# Shaping a minibinder for an anti-sigma factor antagonist

A loop phenylalanine, with two aspartates nearby, marks one end of the binding site on this anti-sigma factor antagonist from Pseudonocardiaceae. The rest is largely nonpolar surface on two helices and their adjoining loops. Every structure and outcome here is a computed prediction, and none comes from an experiment.

Target sequence: MVAAPDFLDPPGDLLRIRRELADGAVVLRVAGDVDLSTAGKLSEQLRGARDFVVPPAPVIADLDEVEFLGSAGLMALVQENEACRQRGLTLRIVSSSRLVVRAISVAGLAEVLPVLPTVQAALTMT

Starting binder, 89 residues: MSEEEAVIEFLRILRKAAENSRNSDDARRKYVEYLKEQFEKFASSDNPFFRATGKAYADASPEDLAERFDVLAEMAERDLEVLERRERR

A model of the two together, with the target as the first chain:
Amino acid sequence: MVAAPDFLDPPGDLLRIRRELADGAVVLRVAGDVDLSTAGKLSEQLRGARDFVVPPAPVIADLDEVEFLGSAGLMALVQENEACRQRGLTLRIVSSSRLVVRAISVAGLAEVLPVLPTVQAALTMT
Amino acid sequence: MSEEEAVIEFLRILRKAAENSRNSDDARRKYVEYLKEQFEKFASSDNPFFRATGKAYADASPEDLAERFDVLAEMAERDLEVLERRERR
């Protein structure tokens, strides 16, 4: 088992991202606020994960610990979803939170960014 | 215009439209129409976020749009407060 770095971000940041490897997939555990000041950090981590995986392994963004998801964060997710699609890669979004599901829904993005309830579901989807 | 500048402009449009829509039904109807026009303008861009949101909003009822726009405006206010703190530094 390859040990992932404990944290990619310093303590005290509004956005904290932990990277885990599972069955060739990269799982990004995202916690805190995804807003104008932090969305760039999310984009960089998604791009790094995208550059690491080999199809059919997905990139998984686990947003279950996200406390705020603003328009900047939604744009970052949509843009990286498109980048993955263009490269034959898959981005999967995980959350059981009404906050994340509602933010995606009110922006009209539910079909573009389908949300799965758990990382396990994201790992086993075909 | 950069992607970040486009996001900031979009957020400012949402906030200003919501501020202007308060306190009358006529202003609120104009708010929904105005934002729909803004989304249509952005839907022709290469930005996949605006393309997807524009398509989704074309199919929604006016009541659904008003509710969605109110939530988006609340989200925009929080995003813009972050920017405004940064500018005050």
């Amino acid at each position: 088992m390859v040990a992932a770095p404990d944290f990619l971000d310093p303590p005290g940041d509004l956005l904290r991202i932990r990277r885990e490897l599972a069955d060739g997939a990269v799982v990004l555990r995202v916690a805190g606020d995804v807003d104008l000041s932090t969305a760039g950090k999310l984009s960089e981590q998604l791009r790094g994960a995208r550059d690491f995986v080999v199809p059919p392994a997905p990139v998984i963004a686990d947003l279950d610990e996200v406390e705020f998801l603003g328009s900047a964060g939604l744009m970052a997710l949509v843009q990286e979803n498109e980048a993955c699609r263009q490269r034959g890669l898959t981005l999967r979004i995980v959350s059981s939170s009404r906050l994340v599901v509602r933010a995606i829904s009110v922006a009209g993005l539910a079909e573009v960014l389908p949300v799965l309830p758990t990382v396990q579901a994201a790992l086993t989807m075909t | 215009m950069s992607e970040e500048e486009a996001v900031i402009e979009f957020l400012r449009i949402l906030r200003k439209a919501a501020e202007n829509s308060r306190n009358s039904d006529d202003a609120r109807r104009k708010y929904v129409e105005y934002l729909k026009e803004q989304f249509e303008k952005f839907a022709s861009s290469d930005n996949p976020f605006f393309r997807a949101t524009g398509k989704a909003y074309a199919d929604a009822s006016p009541e659904d749009l008003a509710e969605r726009f109110d939530v988006l405006a609340e989200m925009a206010e929080r995003d813009l407060e972050v920017l405004e703190r940064r500018e005050r530094r």

Swaps are always in the binder, and the target's residues are identified as such. Each mutant is built on and compared with the current lead, initially the starting binder.

## Mutant 1

How does Phe50Val/Met75Phe fare?

Prediction: It ranks worse, with no reliable binding pose. In the lead, binder Phe50 rests on target Met75, and binder Met75 on target Gly70. Shrinking the first could leave a gap, while a rigid ring at the second could crowd the target's backbone.

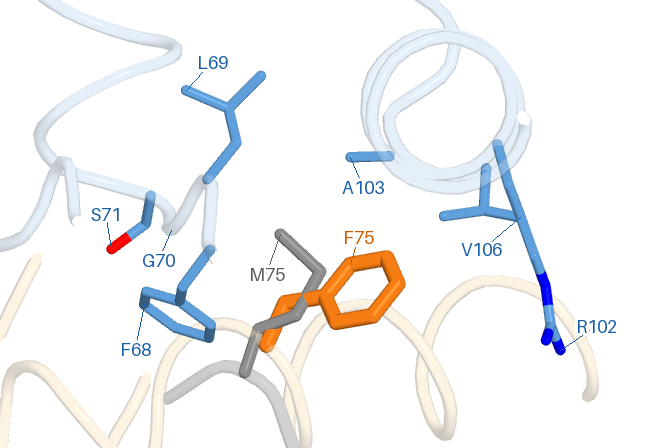
Met75Phe near target Phe68, Gly70 and Ala103, with the old side chain gray, the new one orange and target residues blue. Only one of the repeated predictions is pictured each time, with dashes for its possible hydrogen bonds; some don't hold up in repeat predictions, and the text doesn't count them.

## Mutant 2

What does reversing a charge with Arg68Glu do?

Prediction: The ranking is essentially unchanged, so the lead stays. Glutamate keeps the contact with target Val106 and forms a salt bridge to target Arg102. Elsewhere, hydrogen bonds appear while some packing disappears, so the changes may cancel.

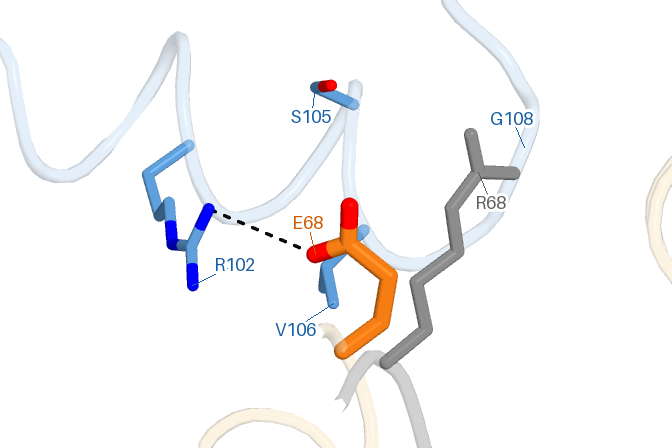
Arg68Glu beside target Arg102 and Val106.

## Mutant 3

Where does Pro48Val/Phe49Gln/Val71Ile/Asp79Glu land?

Prediction: This mutant ranks worse and cannot be placed confidently. Binder Phe49 normally lies on target Leu74, Met75, Val78 and Leu109, an oily patch poorly suited to glutamine. Lengthening binder Asp79 may also upset its hydrogen bonds to the backbone of target Leu36 and Ser71. No single swap can be blamed.

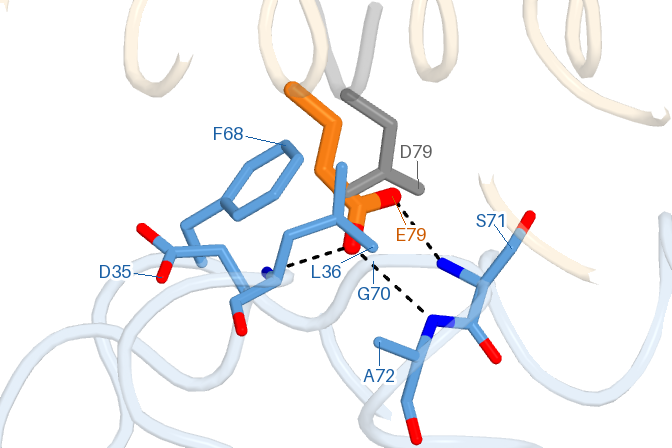
Asp79Glu near target Asp35, Leu36 and Ser71.

## Mutant 4

What follows from Ala56Val in helix 3?

Prediction: Valine ranks worse. Like alanine, it touches target Gly108, and binder Arg86 even gains a contact with target Ser37. Glycine offers only backbone to lean on, so a branched side chain may be too bulky here.

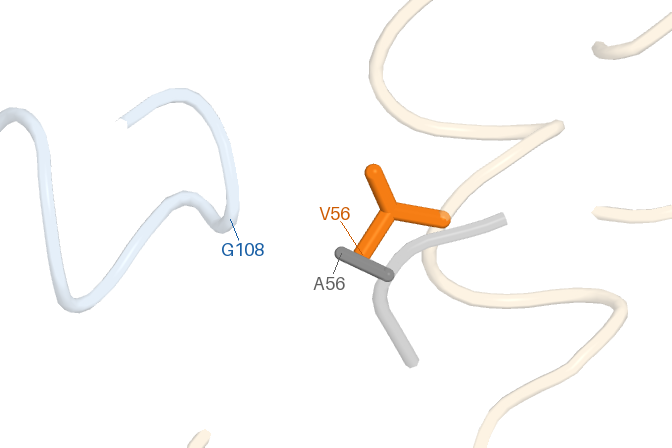
Ala56Val opposite target Gly108.

## Mutant 5

How does Val71Thr in helix 4 compare?

Prediction: It ranks better and becomes the current lead. Threonine has nearly valine's shape and still packs against target Val106, while its hydroxyl adds a hydrogen bond to target Arg102. Serving both neighbors plausibly outweighs the packing that binder Thr53 loses.

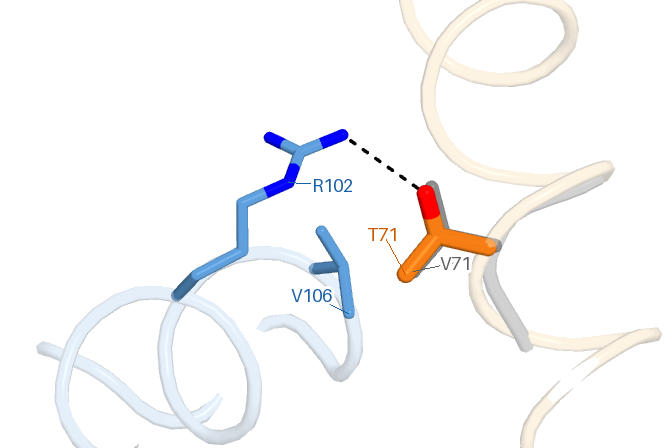
Val71Thr with target Arg102 and Val106.

## Mutant 6

What happens with Met75Ile?

Prediction: Isoleucine ranks better and is carried forward. Methionine touches target Gly70 and Ala103; isoleucine keeps both and reaches target Phe68 too. A compact, less flexible side chain may fit this spot more snugly, although binder Arg68 loses its packing on target Val106.

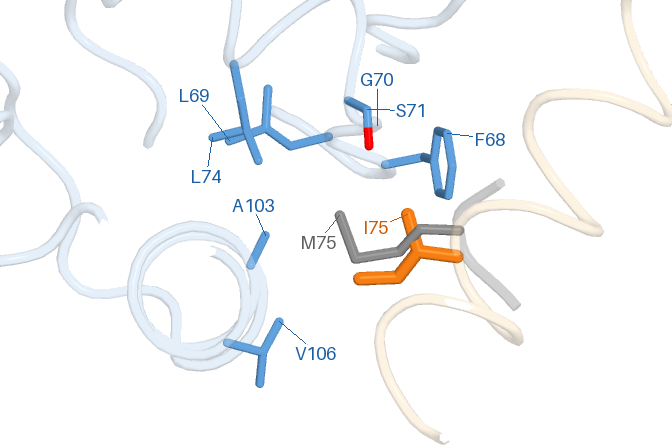
Met75Ile among target Phe68, Gly70 and Ala103.

## Mutant 7

What is the effect of Pro48Leu/Asp79Pro?

Prediction: The pair ranks far worse, leaving the pose uncertain. Binder Pro48 ordinarily sits against target Val78 and Gln79. Proline at binder position 79 cannot make aspartate's side-chain hydrogen bonds and may bend helix 4, though the two swaps cannot be separated.

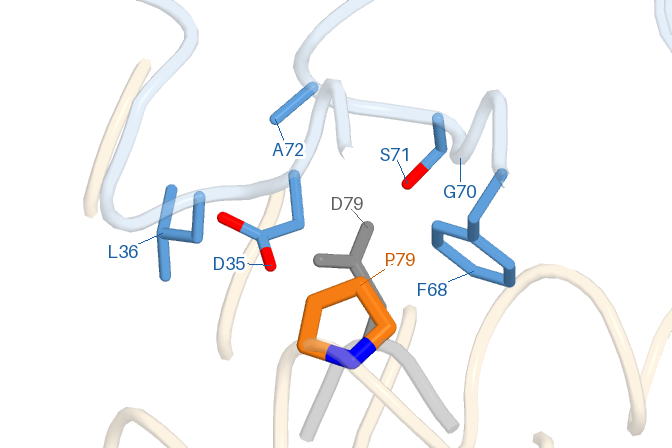
Asp79Pro near target Leu36 and Ser71.

## Mutant 8

How does the binder respond to Glu3Asn/Leu11Ile/Pro48Tyr/Arg78Val?

Prediction: It ranks far worse, and no dependable pose emerges. Valine cannot replace binder Arg78's salt bridge to target Asp33, and tyrosine is much larger than the proline beside target Val78. The helix 1 swaps also alter residues touching target Gln79 and Leu36, so the cause remains open.

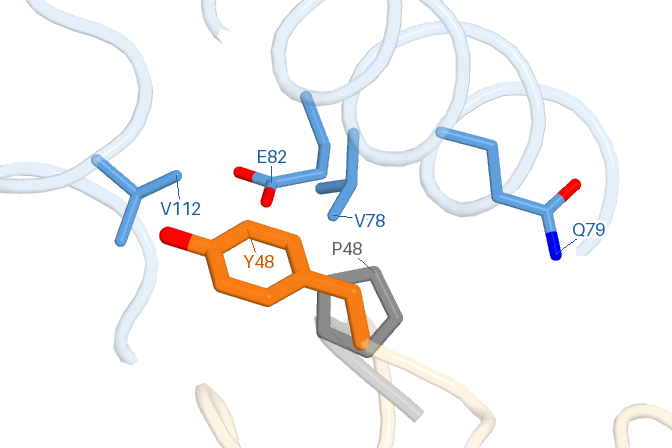
Pro48Tyr facing target Val78, Gln79 and Glu82.

## Mutant 9

Binder Asp79 lies close to the like charge of target Asp35. What does Asp79Asn do?

Prediction: Asparagine ranks far worse, without a trustworthy pose. Aspartate hydrogen-bonds to the backbone of target Leu36 and Ser71, and a carboxylate accepts bonds from backbone NH groups better than a neutral amide does. That probably matters more than the repulsion. The earlier glutamate and proline mutants fit a need for both charge and short reach.

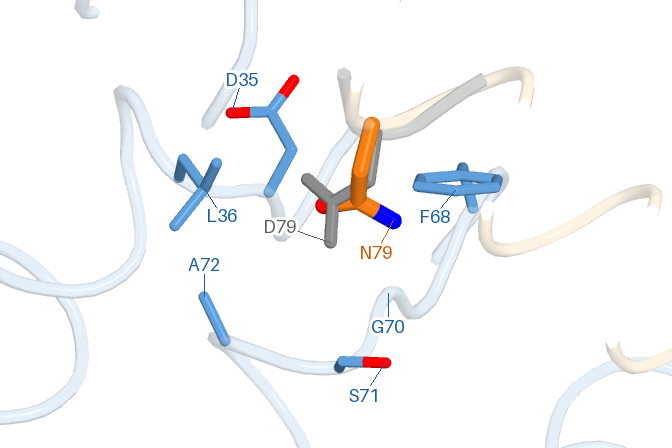
Asp79Asn near target Asp35, Leu36 and Ser71.

## Mutant 10

Where does Arg78Met/Val82Ser rank?

Prediction: It ranks far worse than the lead. Methionine still lies on target Phe68 but gives up the salt bridge to target Asp33. Serine trades packing on target Asp35 for a hydrogen bond. Losing a positive charge beside two aspartates is a plausible cause, but is not tested alone.

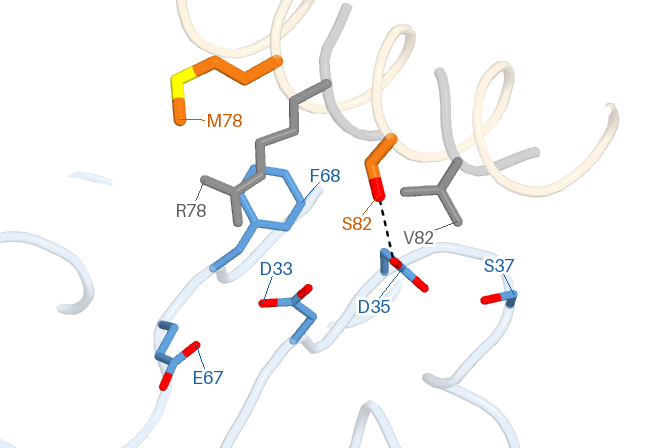
Arg78Met/Val82Ser with target Asp33, Asp35 and Phe68.

## Mutant 11

What comes of Asn47Gln, in the loop before helix 3?

Prediction: This mutant ranks far worse. Asparagine only grazes target Met75 and Gln79, and glutamine makes no lasting contact, which hardly explains so large a drop. Asparagine may help position the start of helix 3, since binder Pro48 loses target Val78. Helix 1 also loses packing.

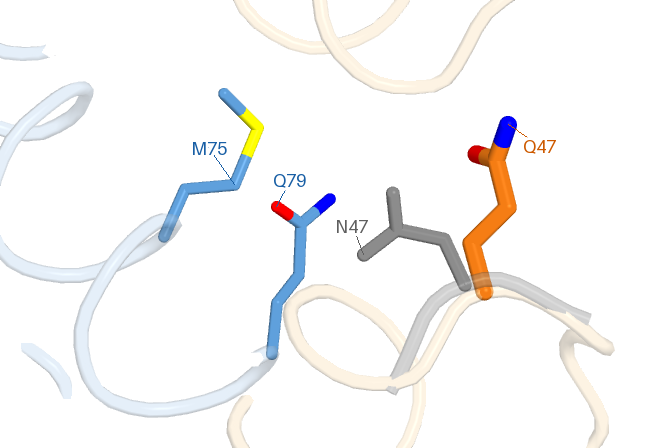
Asn47Gln near target Met75 and Gln79.

## Mutant 12

How does Glu3Asp/Val7Leu in helix 1 perform?

Prediction: It ranks better and takes over as lead. Aspartate preserves the hydrogen bond to target Gln79, and leucine meets the same target residues as valine: Ser71, Ala72 and Met75. Binder Asp79 gains a backbone hydrogen bond to target Ala72. The interface may sit more closely, though neither swap earns the credit alone.

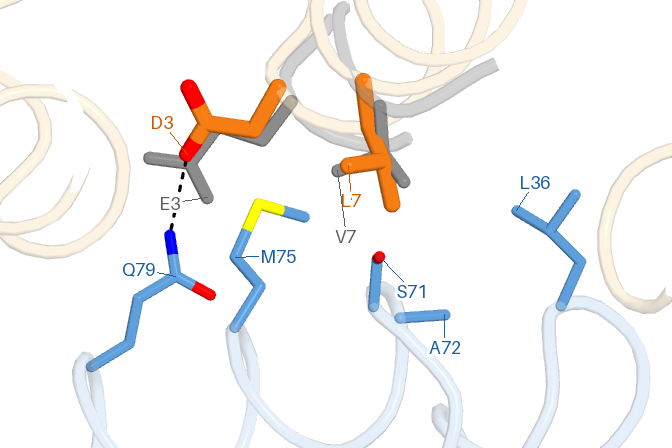
Glu3Asp/Val7Leu against target Ser71, Ala72, Met75 and Gln79.

## Mutant 13

What about Asp3Leu/Leu7Ile/Pro48His/Thr53Val?

Prediction: The combination ranks far worse, and its placement is unresolved. Leucine and valine lack the polar groups that bond to target Gln79 and the backbone of target Ala107, respectively. The other swaps reshape packing near target Met75 and Val78, and any of these could contribute.

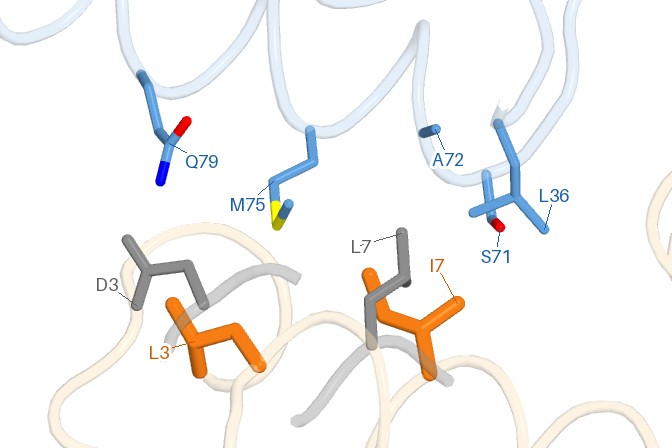
Asp3Leu/Leu7Ile near target Ala72, Met75 and Gln79.

## Mutant 14

How does Ala52Glu/Tyr57Leu/Phe69Ile/Glu74Tyr compare?

Prediction: It ranks better, and all four swaps enter the lead. Glutamate packs on target Val112, which alanine only brushes. Leucine gives up tyrosine's hydrogen bond to the backbone of target Val106, but binder Arg68 now makes one. Binder positions 69 and 74 have no steady target contact here, and the source of the gain is unclear.

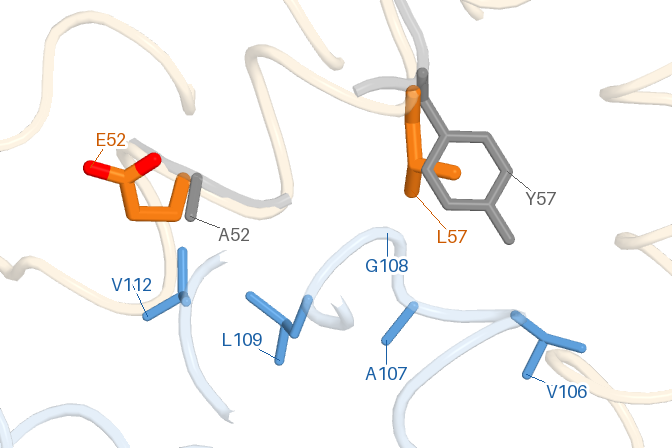
Ala52Glu/Tyr57Leu near target Val106, Ala107 and Val112.

## Mutant 15

What does Asp59Asn in helix 3 change?

Prediction: It ranks level with the lead, which is kept. Neither side chain makes a lasting contact with the target, so this charge probably matters little to the interface.

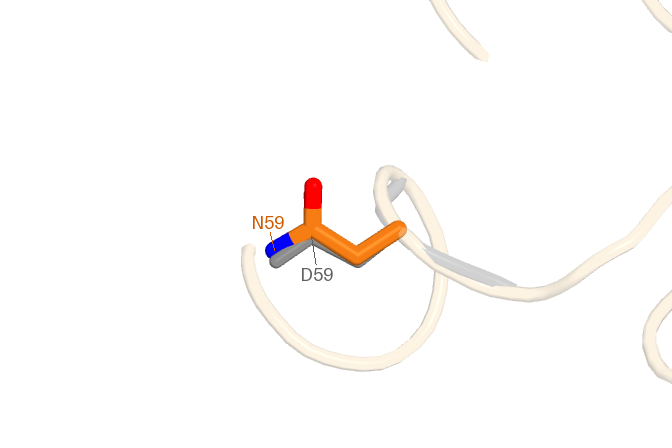
Asp59Asn, with no target residue close enough to draw.

## Mutant 16

What is the result of Ala56Gly?

Prediction: Glycine ranks worse. Without alanine's methyl group, contact with target Gly108 becomes faint, and glycine also tends to loosen helices. Since valine ranks worse too, this position seems to need a small side chain of just alanine's size.

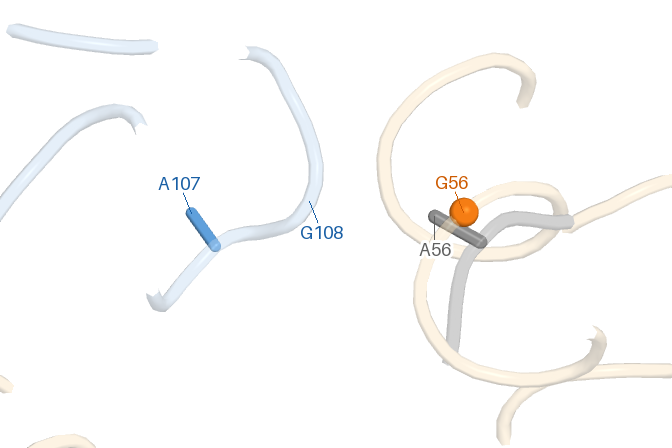
Ala56Gly beside target Ala107 and Gly108.

## Mutant 17

Where does Phe10Tyr/Ala60Val fall?

Prediction: The pair ranks better and is adopted. Tyrosine only skims target Ser71, and valine, in a loop, has no steady target contact. The benefit may be indirect: binder Arg78 adds a salt bridge to target Asp35, while binder Thr53 and Leu57 gain packing on target Leu109 and Ala107, respectively.

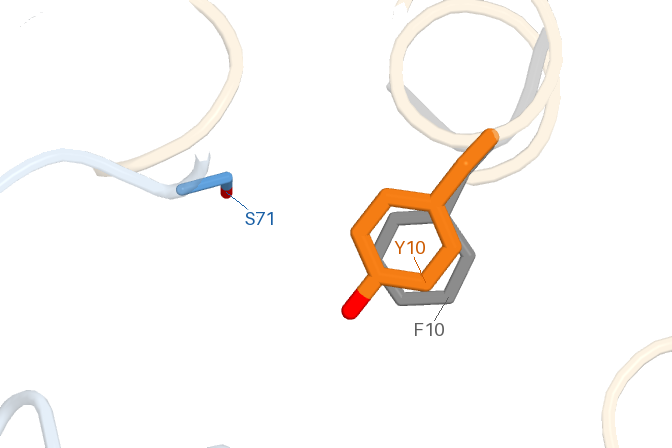
Phe10Tyr near target Ser71.

## Mutant 18

How does Ala76Lys in helix 4 do?

Prediction: Lysine ranks worse. It packs against and hydrogen-bonds to target Ser71, which alanine scarcely reaches, but binder Leu72 loses target Ala107. Fitting in a long, charged side chain may cost more than the new bond returns.

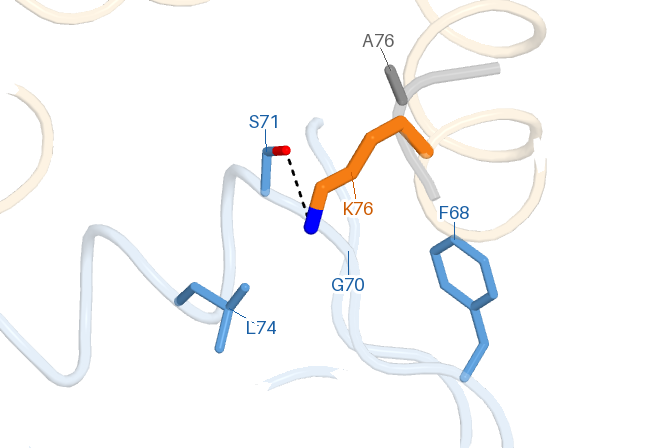
Ala76Lys near target Gly70 and Ser71.

## Mutant 19

What does Glu52Gln/Leu57Arg/Arg68Lys/Leu83Ile bring?

Prediction: It ranks worse, so the lead stands. Glutamine retains target Val112, the new arginine bonds to the backbone of target Val106, and isoleucine packs on target Leu36. Lysine, however, loses binder Arg68's hydrogen bonds to the backbone of target Ser105 and Val106, which may outweigh those gains.

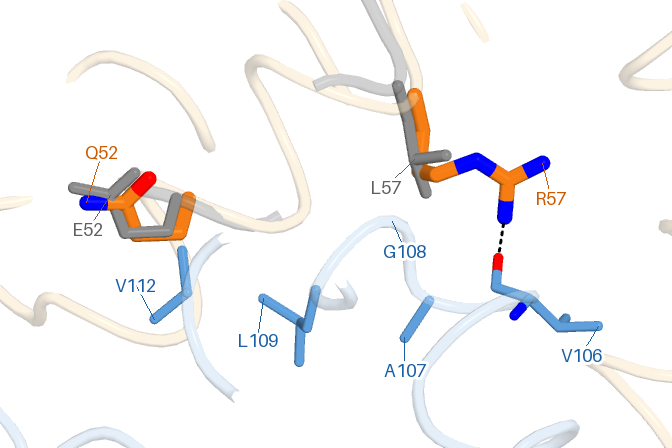
Glu52Gln/Leu57Arg near target Val106, Ala107 and Val112.

## The resulting design

Mutant 17 is the best overall, ranking far better than the start with a confidently predicted interface. It carries Glu3Asp/Val7Leu/Phe10Tyr/Ala52Glu/Tyr57Leu/Ala60Val/Phe69Ile/Val71Thr/Glu74Tyr/Met75Ile.

Final sequence: MSDEEALIEYLRILRKAAENSRNSDDARRKYVEYLKEQFEKFASSDNPFFRETGKALADVSPEDLAERIDTLAYIAERDLEVLERRERR

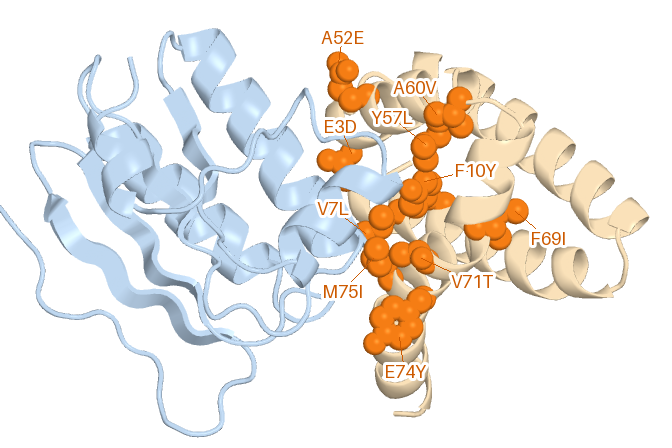
The final complex, with the target pale blue, the binder pale orange and side chains that differ from the start as orange spheres.

## What this target wants

In helix 4, the predictions favor binder Asp79 bonding to the backbone of target Leu36, Ser71 and Ala72, with Arg78 bridging target Asp33 and Asp35 and resting on target Phe68. They also favor compact, branched side chains: binder Ile75 over target Gly70 and Ala103, and Thr71 beside target Val106. Threonine's bond to target Arg102 is absent from the final model, so its role is less certain.

Around helix 3, they favor binder Asn47 in the preceding loop and Ala56 opposite target Gly108. Binder Pro48, Phe49 and Phe50 cover the patch around target Met75 and Val78, Thr53 bonds to the backbone of target Ala107, and helix 1 adds Asp3 at target Gln79 and Leu7 on target Met75. Support for these contacts comes only from combined swaps.

The predictions argue against neutralizing binder Asp79, lengthening Asn47, resizing Ala56 or putting lysine at position 76. An added hydrogen bond or salt bridge does not by itself ensure a better ranking.